The target was an acyl-CoA thioesterase from Bacillales, a member of an enzyme family that hydrolyzes thioesters of coenzyme A.

Target sequence: MECKSQMVVPFGDTDAAQIVYYPNYYRYMDQATHDMFKKSGLSLKALQNERQIIVPLVEATCKFKTSLQHEDIVTIHSTIERAEGKVFHIRHEFKKEGDVLVAIGQEVRAWVSIAQESPKAIEIPETIKRKMKGMDE

Starting sequence of the 82-residue minibinder: MTEIERIIRKAARRFREVDPGEAVSYFAPVWDDDGDPPFFIAAFAERLEDGSYDLIVEADDGDRERWRELQESLLEALEALN

The site comprised a target strand running from V58 to F64, the flanking loop residues L57 and K65, and a neighboring patch formed by Y21 in a loop and Y22, P23 and Y26 in a helix. All structures and binding effects described here were inferred by computation, not measured.

In the starting model, the binder's first strand paired with the target strand, making backbone hydrogen bonds from A23, S25 and F27 to target F64, C62 and A60, respectively. K10 and R14, on the binder's first helix, formed salt bridges with target E59, while its second and third strands met target Y22. This design was the initial parent sequence. Each mutant was compared with the current parent and replaced it only if it ranked better.

The substitution E58→I, in the binder's third strand, was disfavored by the calculation. The glutamate had hydrogen-bonded to target Y21 and Y22, whereas isoleucine, which has no polar side-chain atoms, only grazed Y21. Binder S25 and A42 also lost their contacts with Y22, suggesting that the carboxylate helped hold this tyrosine against the binder.

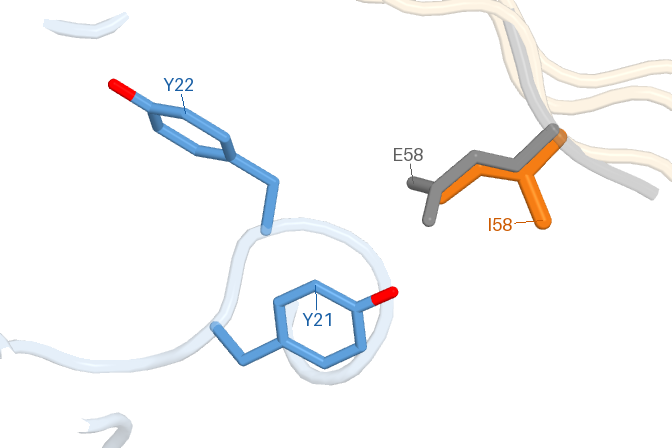
Binder E58→I beside target Y21 and Y22, with the old side chain in gray, the new one in orange and target residues in blue. Throughout, dashed lines are the polar contacts of just the one model drawn; the description keeps to bonds found in a majority of the models.

In the binder's first strand, Y26→R ranked far worse than the parent sequence. The tyrosine had rested against target E59 and T61 and hydrogen-bonded to E59, while its backbone bonded to the target's own Y26. Arginine might seem a good partner for a glutamate, but the mutant could not be placed reliably on the target, so its contacts were unknown.

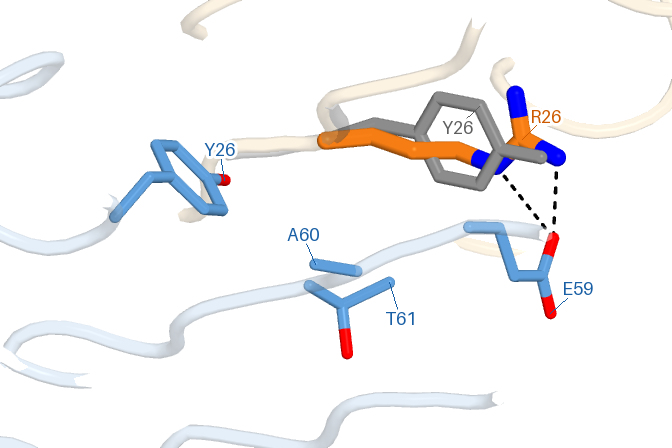
Binder Y26→R with target Y26, E59, A60 and T61.

A43→I, in the binder's second strand, left the ranking essentially unchanged. Alanine and isoleucine alike only brushed target Y22, so the added hydrophobic bulk apparently found no useful surface to cover.

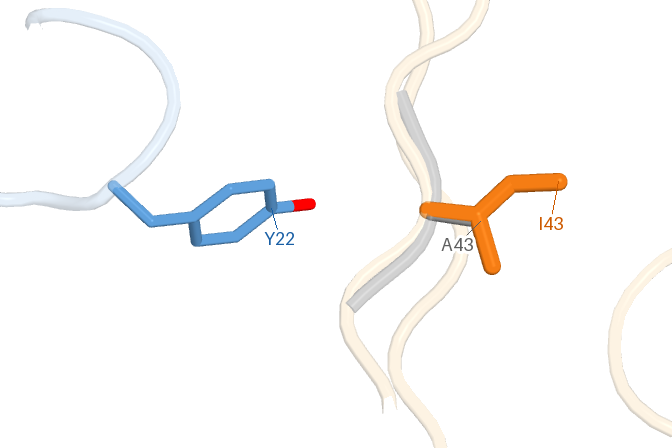
Binder A43→I near target Y22.

At the adjacent binder position, F44→N was predicted to diminish binding. The phenyl ring had lain against both Y22 and F64 of the target, bridging helix and strand. The smaller, polar asparagine reached only Y22, and was probably a poor cover for this aromatic surface.

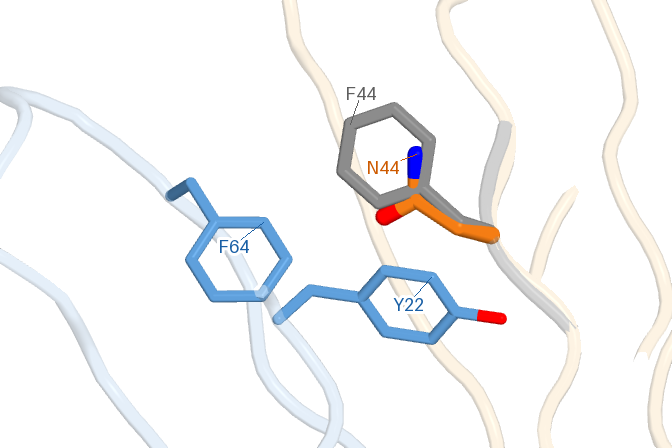
Binder F44→N with target Y22 and F64.

The mutant P29→F, in the binder's first strand, underperformed in silico. Phenylalanine kept proline's contact with target L57 and added a backbone hydrogen bond to target V58, as a residue with a free amide NH can. However, the backbone of binder Y26 lost its bond to target Y26, and binder A42 lost both its bond and its packing with target Y22. These distant losses may have outweighed the local gain.

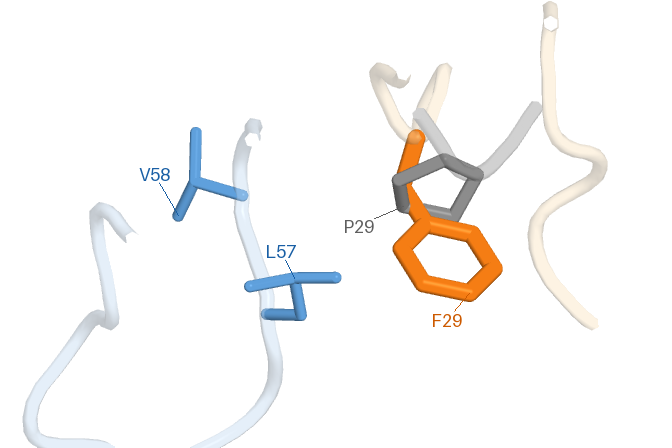
Binder P29→F beside target L57 and V58.

At the other end of that strand, E22→Y ranked about level with the parent sequence. Tyrosine settled against target K65, which the glutamate had scarcely reached, but this extra contact at the edge of the site brought no computed advantage.

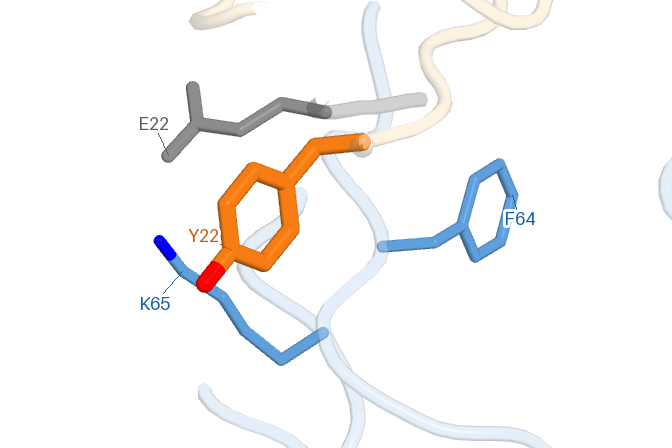
Binder E22→Y with target F64 and K65.

The binder substitution Y26→K ranked worse. Lysine preserved the backbone bond to target Y26 and the contact with T61, and formed a salt bridge with target E59. The ring's packing on E59 was gone, however, as was that of binder A28. A flexible charged chain seemed unable to replace a broad ring that both covered the glutamate and hydrogen-bonded to it.

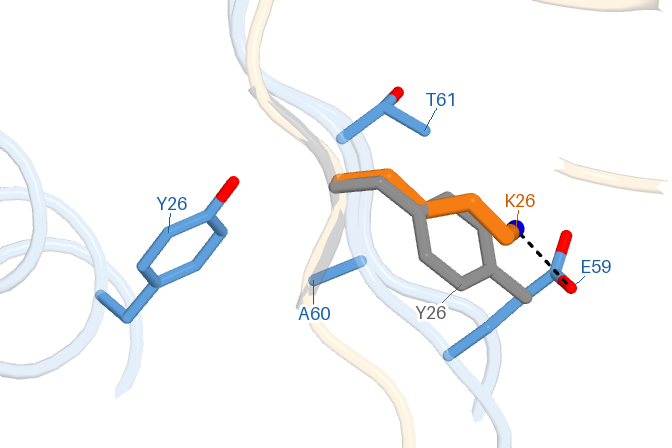
Binder Y26→K with target Y26, E59, A60 and T61.

A43→K was strongly disfavored by the calculation. The binder's alanine had made only glancing contact with target Y22, yet the lysine mutant yielded no dependable model of the complex. The contacts did not explain this. Since isoleucine had been tolerated, charge or length was a likelier cause than bulk alone.

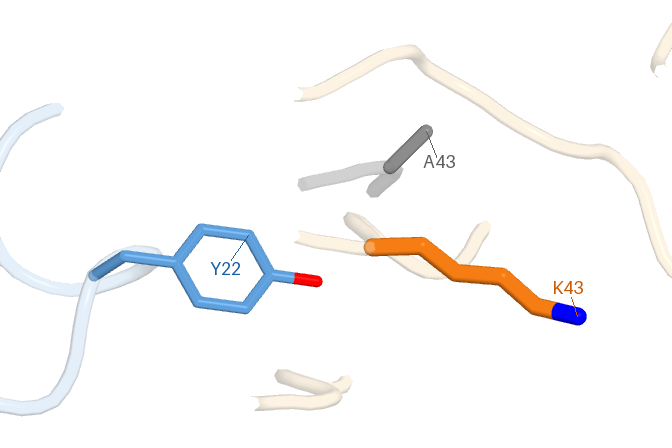
Binder A43→K, superimposed on the parent's pose, near target Y22.

The binder mutant Y26→E was predicted to diminish binding greatly. Its backbone bond to target Y26 survived, but the tyrosine's contacts with target E59 and T61 gave way to a carboxylate close to E59. Binder A28 also lost touch with E59, although P29 gained contact with target V58. Charge repulsion probably compounded the loss of the ring, which would explain a larger penalty than lysine's.

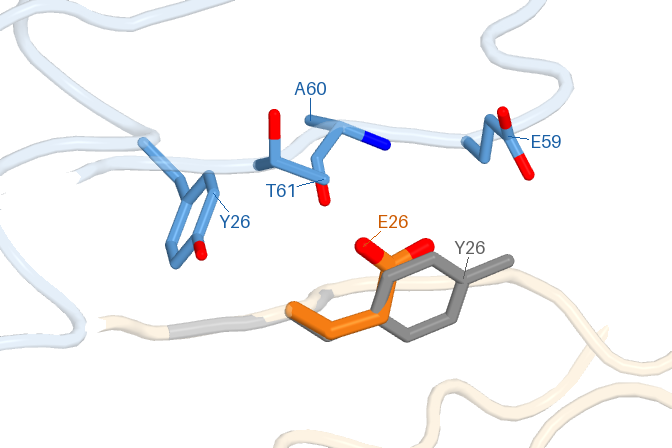
Binder Y26→E with target Y26, E59, A60 and T61.

A23→F, in the binder's first strand, was neutral in silico. Both residues lay against target F64 and shared a backbone hydrogen bond with it. The position appeared to contribute mainly through strand pairing, which did not require a large side chain.

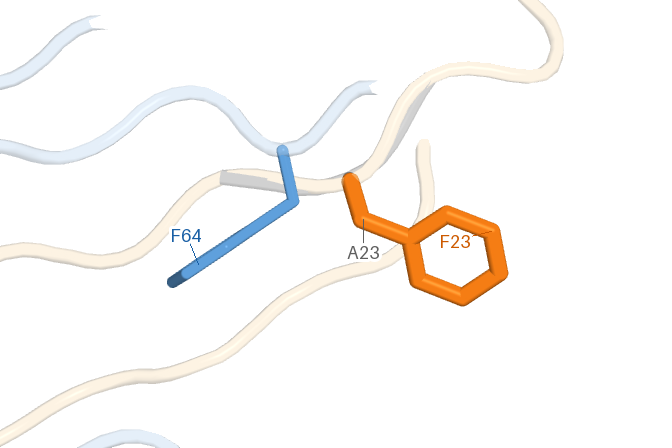
Binder A23→F beside target F64.

Farther along the strand, A28→Y ranked far worse. The binder's alanine had sat against target E59, and with tyrosine no trustworthy binding arrangement emerged. Crowding was a plausible but unconfirmed cause, since binder K10, R14 and Y26 already converged on that glutamate.

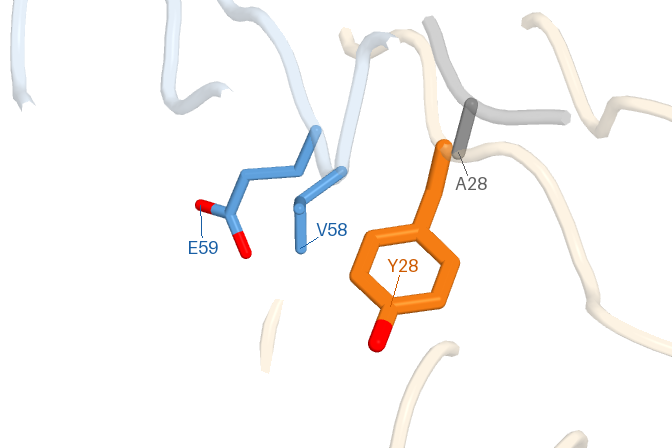
Binder A28→Y with target V58 and E59.

The calculation neither favored nor disfavored V24→L in the binder's first strand. Leucine leaned on target K63 as valine had, exchanging one hydrophobic side chain for another. Binder A23 lost its packing with target F64, and binder Y26 its backbone bond to target Y26, without evident net cost.

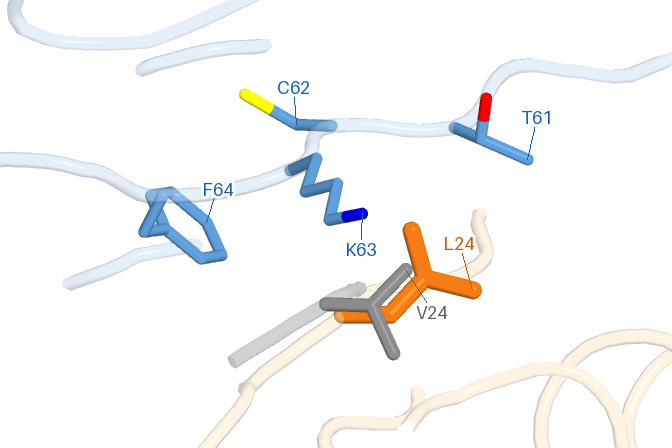
Binder V24→L opposite target T61, C62, K63 and F64.

P37→L, in a binder loop, made no appreciable difference to the ranking. Neither residue kept any consistent contact with the target. The backbone bond from binder A42 to target Y22 disappeared, but that loss was apparently tolerable.

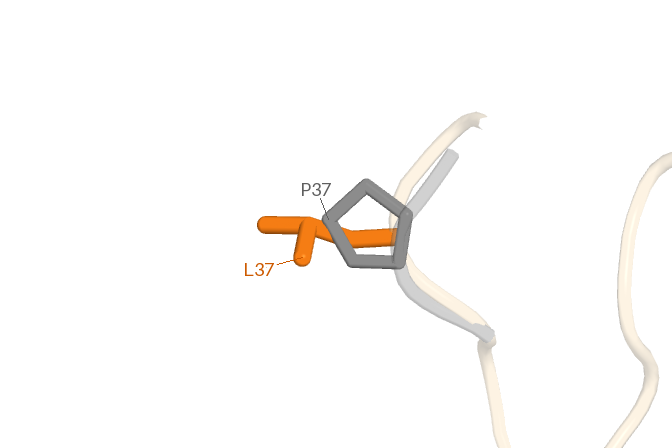
Binder P37→L, with no target residue near enough to be drawn.

The substitution P29→I was disfavored by the calculation. Like phenylalanine, isoleucine retained the contact with target L57 and added a backbone bond to V58. Binder R6, E22 and W31 gained contacts with target E59, K65 and P56, respectively, but binder R14 lost its salt bridge to E59. The backbone bonds from binder Y26 and A42 to the target's helical tyrosines again vanished together, suggesting that proline's rigidity helped seat the binder's sheet.

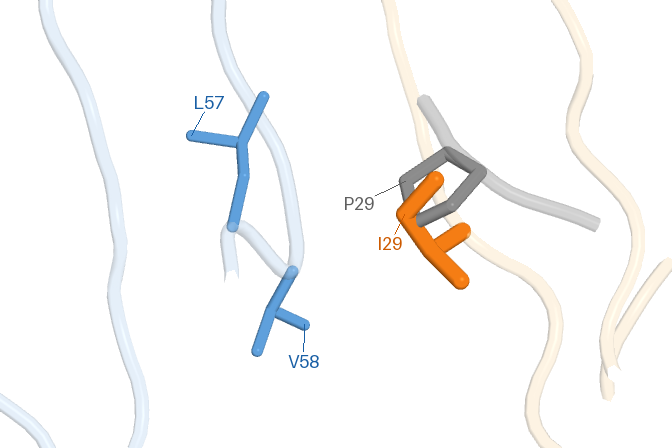
Binder P29→I beside target L57 and V58.

The mutant V24→E outperformed the parent sequence in silico. Glutamate lay against target K63, as valine had, while binder A28 lost contact with target E59 and binder E58 lost its hydrogen bond to target Y22. The contacts alone did not account for the gain. Attraction to the lysine's positive charge was a reasonable inference, consistent with leucine's lack of effect, although no salt bridge was seen. This mutant became the parent sequence.

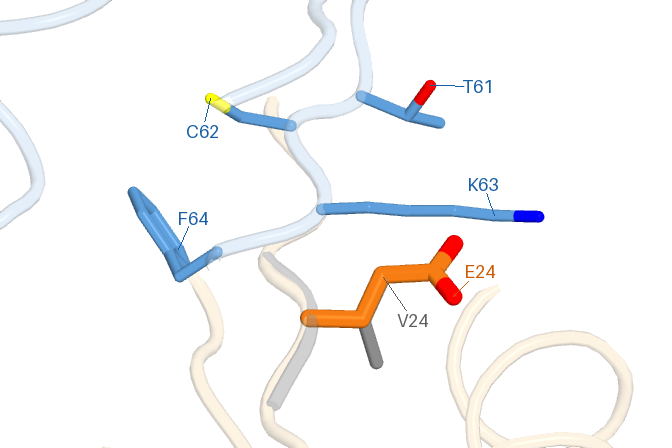
Binder V24→E opposite target T61, C62, K63 and F64.

On that background, F27→L in the binder's first strand was predicted to boost binding. Leucine kept the contacts with target Y26 and L57 and the backbone bond to A60, and now also nestled against A60. Binder F40 reached target L57, and binder E58 regained its bond to target Y22. The smaller, branched side chain may have let the surfaces fit more closely. L27 joined E24 in the parent sequence.

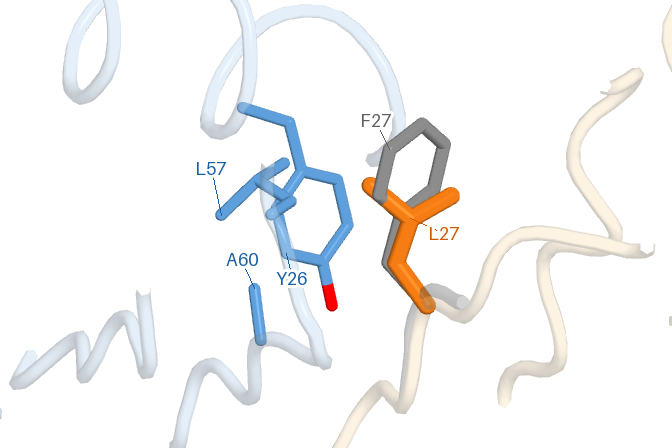
Binder F27→L among target Y26, L57 and A60.

K10→R, in the binder's first helix, ranked about the same as this parent. Either side chain formed a salt bridge with target E59, so the two positive groups seemed interchangeable. A new hydrogen bond from binder R14 to target T61 brought no clear benefit, and lysine was retained.

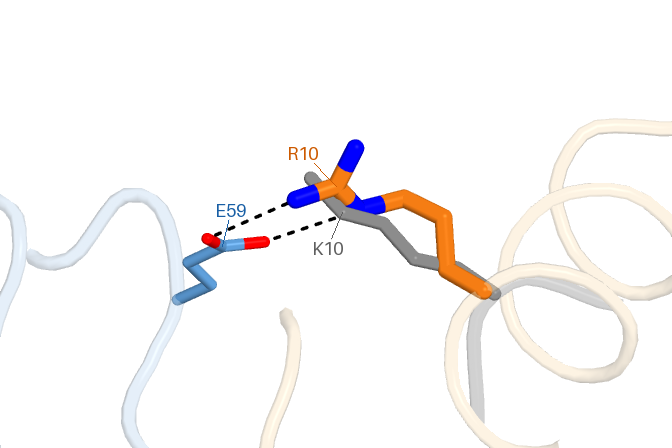
Binder K10→R beside target E59.

The best design thus carried V24→E and F27→L. It ranked far better than the starting design, and its interface was predicted with confidence.

Final sequence: MTEIERIIRKAARRFREVDPGEAESYLAPVWDDDGDPPFFIAAFAERLEDGSYDLIVEADDGDRERWRELQESLLEALEALN

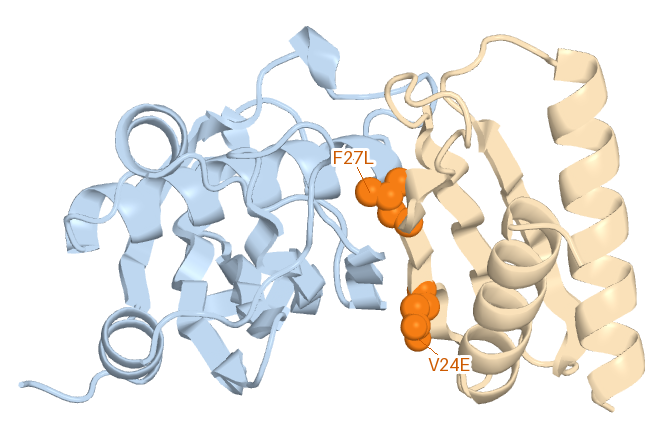
The final complex, with the target in pale blue, the binder in pale orange and the substituted side chains E24 and L27 as orange spheres.

Taken together, the predictions favored a binder strand paired through positions 23, 25 and 27 with target F64, C62 and A60. Along it, they preferred glutamate at 24 beside target K63, tyrosine at 26 across target E59 and T61, and leucine at 27 against target Y26, L57 and A60, followed by a small alanine at 28 and proline at 29. Binder S25, which was never varied, hydrogen-bonded to target Y26. Around this strand, the favored design placed positive side chains at 10 and 14 near target E59, an aromatic ring at 44 against target Y22 and F64, and a hydrogen-bonding glutamate at 58 beside target Y21 and Y22.

The calculations argued against charged replacements at binder position 26, even those complementary to target E59. They also disfavored a bulky ring at 28, large hydrophobic replacements for proline at 29, lysine at 43, a small polar residue at 44 and a nonpolar one at 58. Extra hydrophobic bulk at binder positions 22, 23, 24, 37 and 43 was tolerated but offered no predicted gain.